# Substitutions in a nanobody modelled against CheW

The nanobody covered a surface of the chemotaxis protein CheW from Haloarculaceae formed mainly by strands and neighbouring loops, where acidic and aliphatic side chains lay among several arginines. Every structure described here, and every gain, loss or neutral outcome, was computed rather than measured.

Target sequence: MTAAVAGDALPEQVLEFTLGAERYCVGLDDVEEIVTADSVTPLPNTAPAVAGVMDLRGSTTTIIDPSVVLEVPDTHQYQQVVVFDGEDRLGWLVDSVERVSGFRDAAVDTVPDSPYLNGVISDDGQFTIWLDPAAVTSAVDAA

Starting nanobody: QVQLQESGGGLVQPGGSLRLSCAASGTIDINSVMGWYRQAPGKERELVASIIVDGLTYYAESVEGRFTISRDNVKNTLYLQMNSLKPEDTAMYYCRDNGTKSWGQGTQVTVSS

The predicted pose of the binder on its target:
Amino acid sequence: MTAAVAGDALPEQVLEFTLGAERYCVGLDDVEEIVTADSVTPLPNTAPAVAGVMDLRGSTTTIIDPSVVLEVPDTHQYQQVVVFDGEDRLGWLVDSVERVSGFRDAAVDTVPDSPYLNGVISDDGQFTIWLDPAAVTSAVDAA
Amino acid sequence: QVQLQESGGGLVQPGGSLRLSCAASGTIDINSVMGWYRQAPGKERELVASIIVDGLTYYAESVEGRFTISRDNVKNTLYLQMNSLKPEDTAMYYCRDNGTKSWGQGTQVTVSS
């Protein structure tokens, strides 16, 4: 339940990407870089959502598979890693980065009791699931 | 950290052109999301154009078709070619590198008769 309606403004721009058949987005301001998903080194004995590591900018970046956290059932062909801003810099495997969008006139429906979603954006007959990157990242440790 | 320095602003007549440059002192990752923002007096800073990933750019609706963002990775320089300038484009223009969270100090663009 979203009790703090005034404090959760939709970002002016979002980065849209796919996982399986579904379209997702995150705020563009949270994204540091986007790289090809061809250098992820798997790690044994880690949480199921941890896909491995990459060496980015001379440091090791942990790469997670958000489809595990979000329980996306479809087959995935990961093309990019989206690297997020933060103290514990993380990258997400995504199937495809699609576009950047502004949602000035889009309807946003809140989703009660969803720990990972800020909402669902409806625009031009299309639905995009707006994720909370911090919430998804926190669930990796629980999983 | 990376220091960003914008240049190329100035006073121009409506319909004119300017090319903004953003030079970086230091290494910028070629995969970094970078962009140009602007802020007019009394308004919030807004994203004008961004390079997201190889071959994927974003333009605000107000500038699409008139502005072109590009990056020269050899020179560590981000560009904004601004054509068909309008008085509404008058603003301080800022360069942003998301990868290092760096901002430039800005360059003024004034479009006036």

Numbering runs sequentially along each chain and follows no antibody scheme. All substitutions were in the binder, and each round was compared with the baseline, the best design up to that point.

## 1. Tyr58His

Tyr58His underperformed the starting design in silico by a wide margin. The CDR2 tyrosine had rested against target Gln13 and Val100, whereas the histidine variant could not be placed reliably. A smaller, more polar ring probably covered this patch less well.

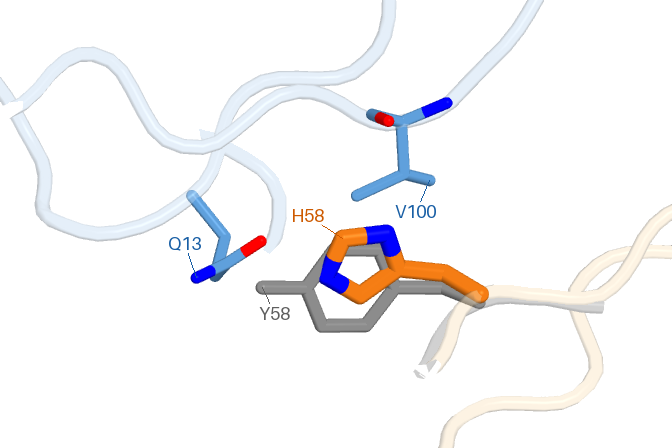
Tyr58His beside target Gln13 and Val100, with the old side chain gray, the new one orange and target residues blue. These views use one predicted model apiece and draw its polar contacts as dashes; the text counts only contacts that most of the models share.

## 2. Val53Ser/Thr100Val

Val53Ser/Thr100Val outperformed the baseline and replaced it. Ser53 in CDR2 lay against target Ile34, as valine had. In CDR3, threonine had grazed target Arg57, and valine made no persistent contact. Binder Gly99 lost its backbone hydrogen bond to target Arg57, and binder Lys101 its salt bridge to target Glu32. These contacts did not explain the gain.

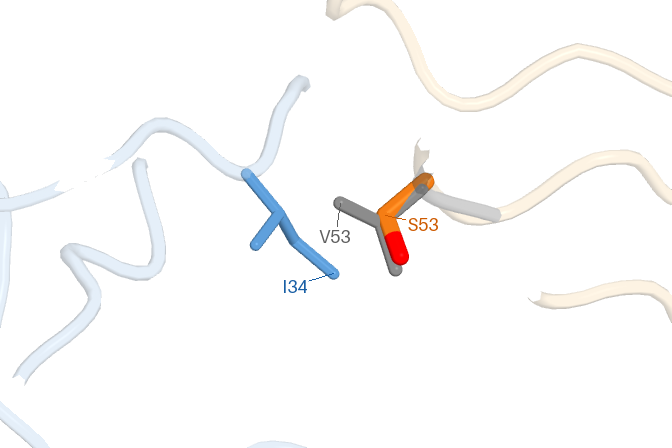
Val53Ser with target Ile34.

## 3. Ser32Thr/Ser50Lys

With Ser32Thr/Ser50Lys, the design underperformed severely and had no dependable binding mode. Ser32 in CDR1 had hydrogen-bonded to target Arg57, and Ser50 in CDR2 had brushed target Leu28. Either larger side chain may have crowded the interface.

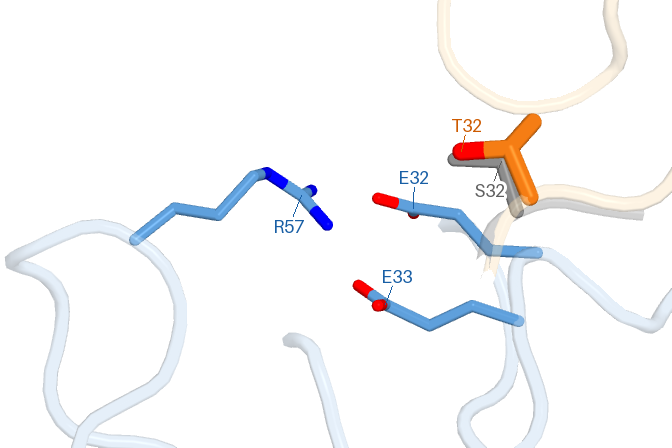
Ser32Thr with target Glu32, Glu33 and Arg57.

## 4. Gly55Asp/Asn98Arg/Gly99Leu

Gly55Asp/Asn98Arg/Gly99Leu underperformed heavily. In CDR3, Asn98 had hydrogen-bonded to the backbone of target Leu28 and Val31; arginine instead formed a salt bridge with target Asp29 and leaned on Glu32. Leu99 reached target Glu32, Glu33 and Arg57, while CDR2 position 55 stayed out of contact. The added contacts may not have compensated for the lost backbone bonds, although no substitution was isolated.

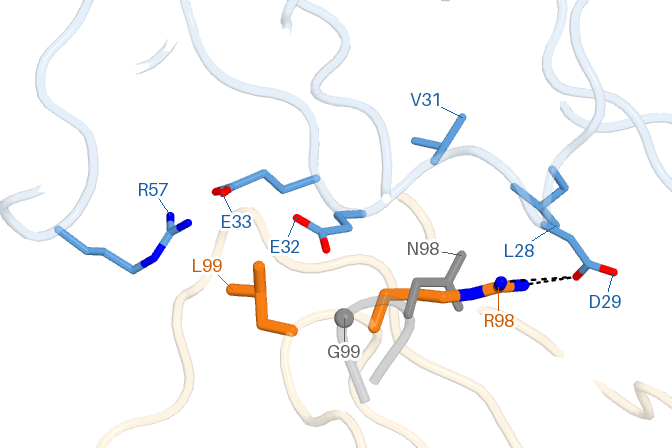
Asn98Arg and Gly99Leu with target Leu28, Asp29, Val31, Glu32, Glu33 and Arg57.

## 5. Ser53Ile/Gly99Leu/Val100Thr

The baseline outperformed Ser53Ile/Gly99Leu/Val100Thr. Ile53 kept the contact with target Ile34 and added Gln80, Leu99 lay against target Glu32 and Arg57, and Thr100 had no stable partner. Binder Lys101 regained its salt bridge to target Glu32. The loss was not evident from these contacts, though it was consistent with position 53 disfavoring branched hydrophobic residues.

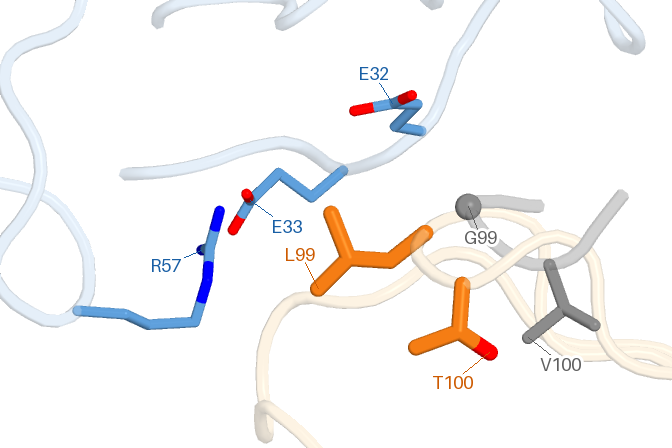
Gly99Leu and Val100Thr with target Glu32, Glu33 and Arg57.

## 6. Asn31Asp

Asn31Asp alone underperformed markedly, leaving no credible model of the complex. The CDR1 asparagine had paired backbone to backbone with target Ile34 and rested on Val35. Aspartate has nearly the same shape, so its negative charge near target Glu33, or the missing amide donor, was a plausible cause.

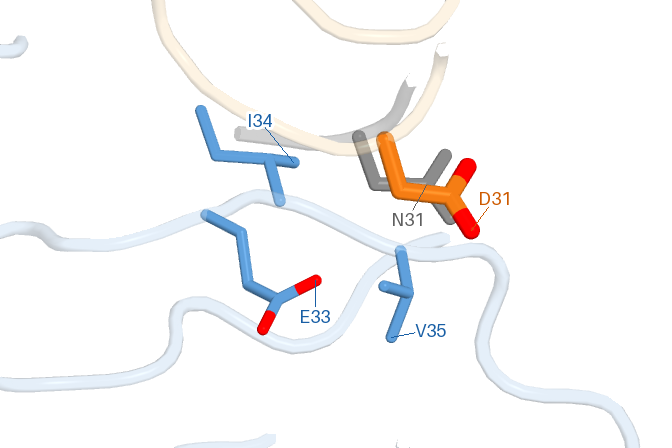
Asn31Asp with target Glu33, Ile34 and Val35.

## 7. Ile52Val

Ile52Val outperformed the baseline and was carried forward. In the baseline, this CDR2 isoleucine had contacted target Val100; valine reached Leu28 and Ile34 as well. Binder Val33 and Leu47 gained contacts with target Leu28 and Glu12, respectively, and binder Ser50 hydrogen-bonded to target Gln13. Removing one carbon apparently let the nanobody settle more closely onto the hydrophobic patch.

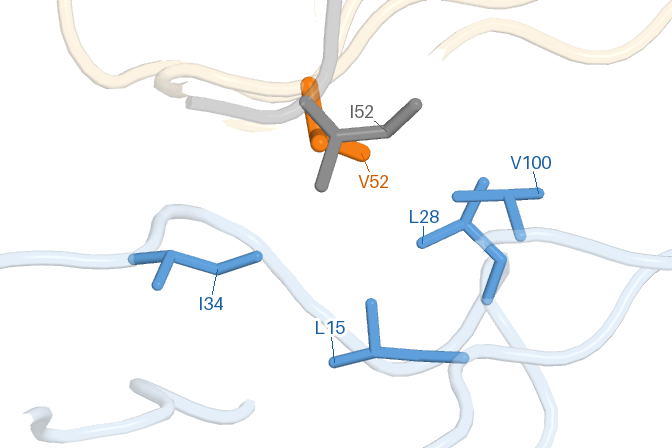
Ile52Val with target Leu15, Leu28, Ile34 and Val100.

## 8. Val100Thr

Val100Thr performed on a par with the baseline and was not retained. Neither of these similarly shaped CDR3 residues engaged the target consistently. Binder Lys101 recovered its salt bridge to target Glu32 without evident benefit.

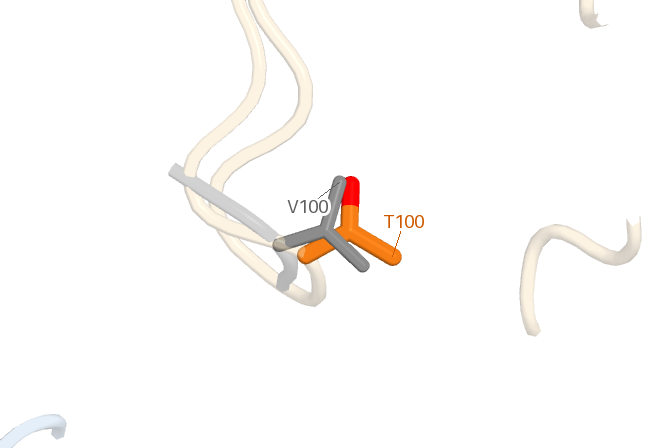
Val100Thr, with no target residue near enough to draw.

## 9. Ser53Gly/Gly99Leu

Ser53Gly/Gly99Leu made little difference, and the baseline stood. Glycine gave up a hydrogen bond from Ser53 to the backbone of target Ile34, while Leu99 covered target Glu32, Glu33 and Arg57. Binder Lys101 again bridged to target Glu32, and binder Asp29 no longer lay against target Arg57. Gains and losses may have cancelled.

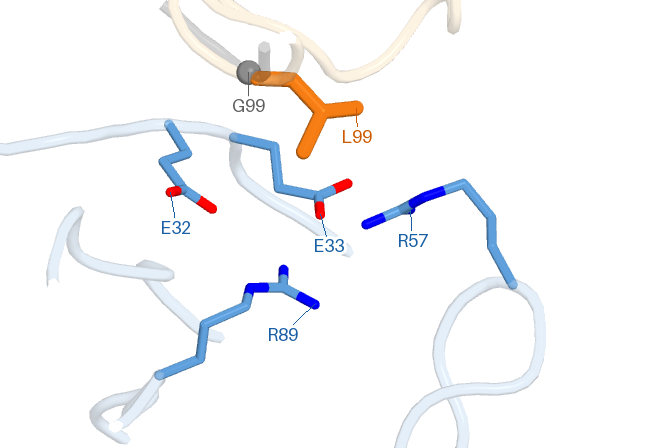
Gly99Leu with target Glu32, Glu33, Arg57 and Arg89.

## 10. Asn31Leu/Ser32Val/Val33Thr

Asn31Leu/Ser32Val/Val33Thr greatly underperformed, and its placement was uncertain. Binder Asn31 and Val33 had formed backbone hydrogen bonds with target Ile34 and Glu32, flanking the lightly engaged Ser32. Val33 had also nestled against target Leu28 and Val31, where a hydroxyl would be less suitable. Together the substitutions probably disturbed this strand-like pairing.

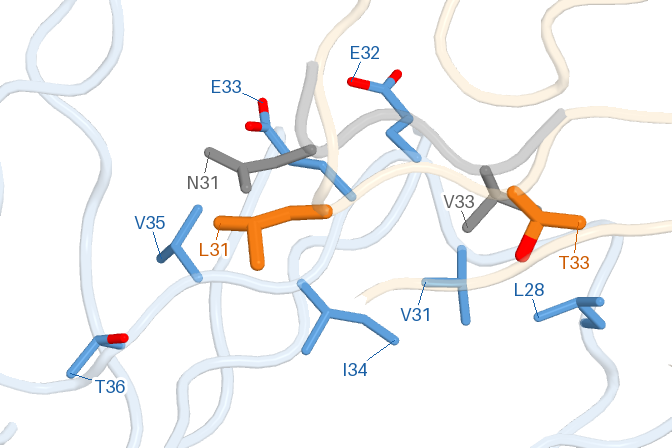
Val33Thr and Asn31Leu, laid onto the earlier design's pose, with target Leu28, Val31, Glu32, Glu33, Ile34, Val35 and Thr36.

## 11. Asp29Lys/Val33Tyr

Asp29Lys/Val33Tyr also underperformed by a large margin, with no trustworthy pose. Binder Asp29 in CDR1 had formed a salt bridge with target Arg57, which lysine could repel. Tyrosine may have been too bulky for the space valine filled beside target Leu28 and Val31. The two effects could not be separated.

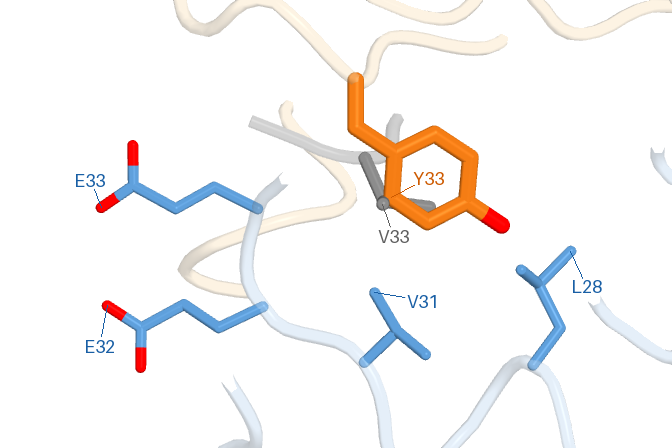
Val33Tyr with target Leu28, Val31, Glu32 and Glu33.

## 12. Asp29Ser/Ile30Pro/Gly99Leu

Asp29Ser/Ile30Pro/Gly99Leu outperformed the baseline, and all three substitutions were kept. Serine surrendered the salt bridge with target Arg57 but replaced a like-charge approach to target Glu33 with a hydrogen bond. Leu99 spread across target Glu32, Glu33 and Arg57, and binder Lys101 regained its bridge to Glu32. Position 30 remained out of contact, though proline might have stiffened CDR1. The gain could be credited only to the combination.

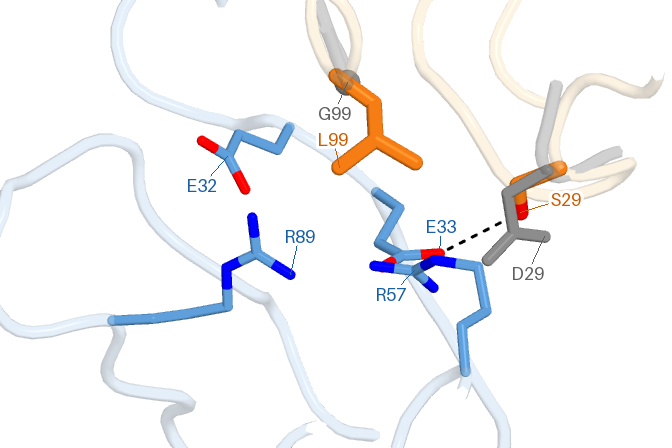
Gly99Leu and Asp29Ser with target Glu32, Glu33, Arg57 and Arg89.

## 13. Tyr59Gln

Tyr59Gln roughly matched the baseline and was set aside. This CDR2 position lost its backbone hydrogen bond to target Arg104, and binder Tyr58 lost its bond to the backbone of target Glu12. Both interactions therefore appeared dispensable.

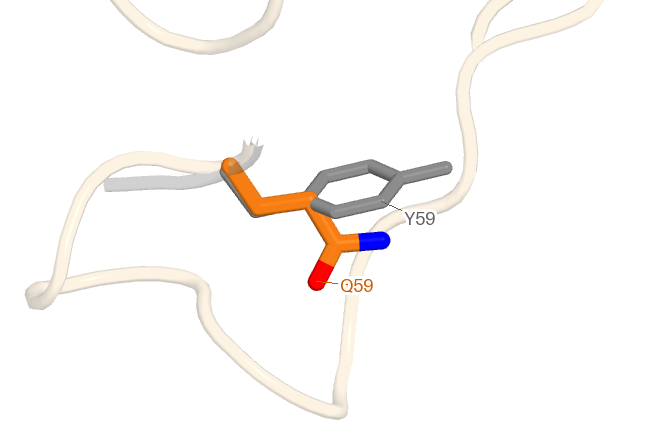
Tyr59Gln, with no target residue within drawing range.

## 14. Asn98Tyr/Lys101Asn

The baseline far outperformed Asn98Tyr/Lys101Asn, for which no convincing complex emerged. The pair removed both the amide that bonded to the backbone of target Leu28 and Val31 and the charge that paired with target Glu32 and Asp85. As in round 4, a bulky residue at position 98 accompanied a large loss, but it was not tested alone.

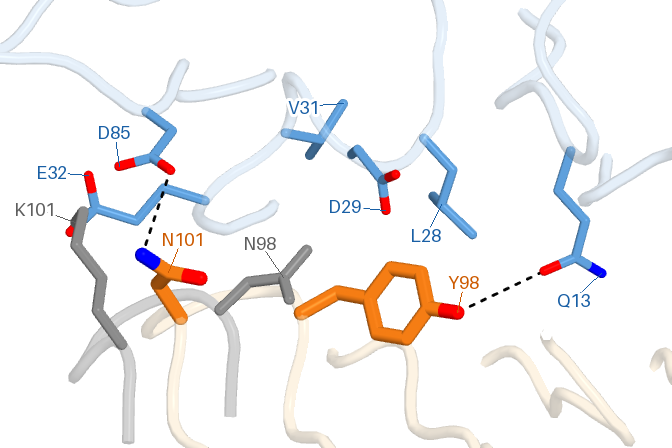
Asn98Tyr and Lys101Asn with target Gln13, Leu28, Asp29, Val31, Glu32 and Asp85.

## 15. Val100Thr

In the newer background, Val100Thr was again neutral and was not adopted. The position still lacked a lasting target contact, and binder Ser29 lost its hydrogen bond to target Glu33 at no clear cost. This indifference suggested, indirectly, that Val53Ser had supplied the gain in round 2.

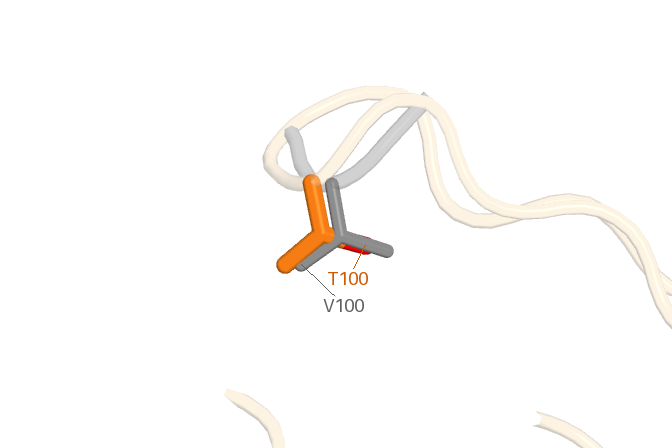
Val100Thr, with no target residue close enough to be shown.

## 16. Ser32Asn

Ser32Asn underperformed the baseline. Like serine, asparagine only skimmed target Glu32 and Glu33. Binder Ser53 gained a hydrogen bond to the backbone of target Ile34, while binder Ser29 lost its bond to target Glu33. These shifts gave no clear explanation, but all three larger residues tried here occurred in losing variants, suggesting limited room.

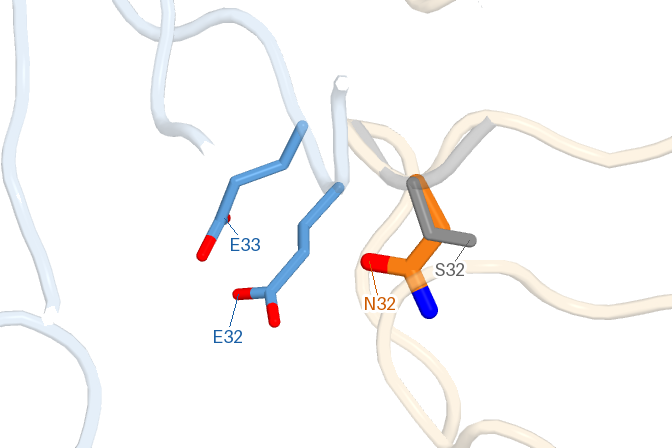
Ser32Asn with target Glu32 and Glu33.

## 17. Tyr58Arg

Tyr58Arg underperformed sharply. Arginine still touched target Gln13, Val100 and Ser101, but lost the Gly102 contact and the hydrogen bond to the Glu12 backbone. Binder Tyr59 and Glu61 disengaged from target Arg104, and binder Leu47 from target Glu12, despite new contacts elsewhere. As with histidine, the likely deficit was tyrosine's broad aromatic face.

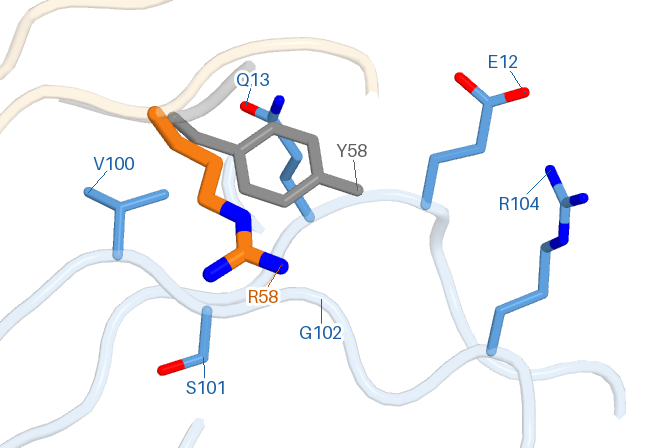
Tyr58Arg with target Glu12, Gln13, Val100, Ser101, Gly102 and Arg104.

## Final design and preferences of the target

The best design came from round 12 and carried Asp29Ser/Ile30Pro/Ile52Val/Val53Ser/Gly99Leu/Thr100Val. It far outperformed the starting nanobody in silico, with a confidently predicted interface.

Final nanobody: QVQLQESGGGLVQPGGSLRLSCAASGTISPNSVMGWYRQAPGKERELVASIVSDGLTYYAESVEGRFTISRDNVKNTLYLQMNSLKPEDTAMYYCRDNLVKSWGQGTQVTVSS

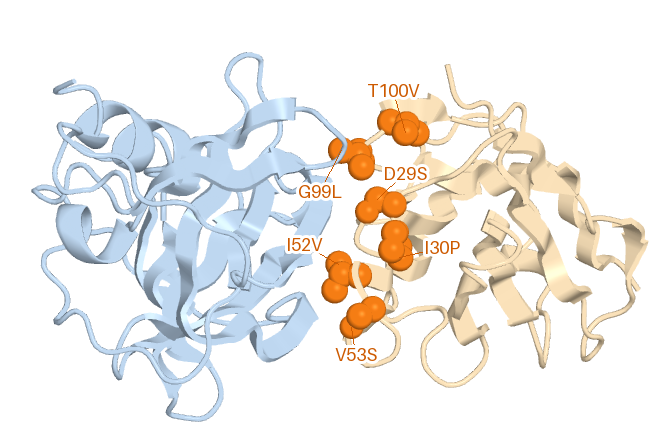
The final complex, with the target pale blue, the binder pale orange and side chains that differ from the start as orange spheres.

The predictions favored a CDR1 paired with the backbone of target Glu32 and Ile34, with neutral asparagine at binder position 31, a small serine at 32 and valine at 33. In CDR2, they favored tyrosine at 58 over target Gln13 and Val100, and a compact valine at 52. Single substitutions gave the firmest support at positions 31, 32, 52 and 58.

Combined substitutions pointed to serine at binder positions 29 and 53, asparagine at 98 to bond with the target backbone, leucine at 99 across target Glu32, Glu33 and Arg57, and lysine at 101 beside target Glu32 and Asp85. Binder positions 59 and 100 tolerated the replacements tried. The predictions argued against negative charge at 31, histidine or arginine at 58 and, less certainly, added bulk at 32, 33, 50 and 98.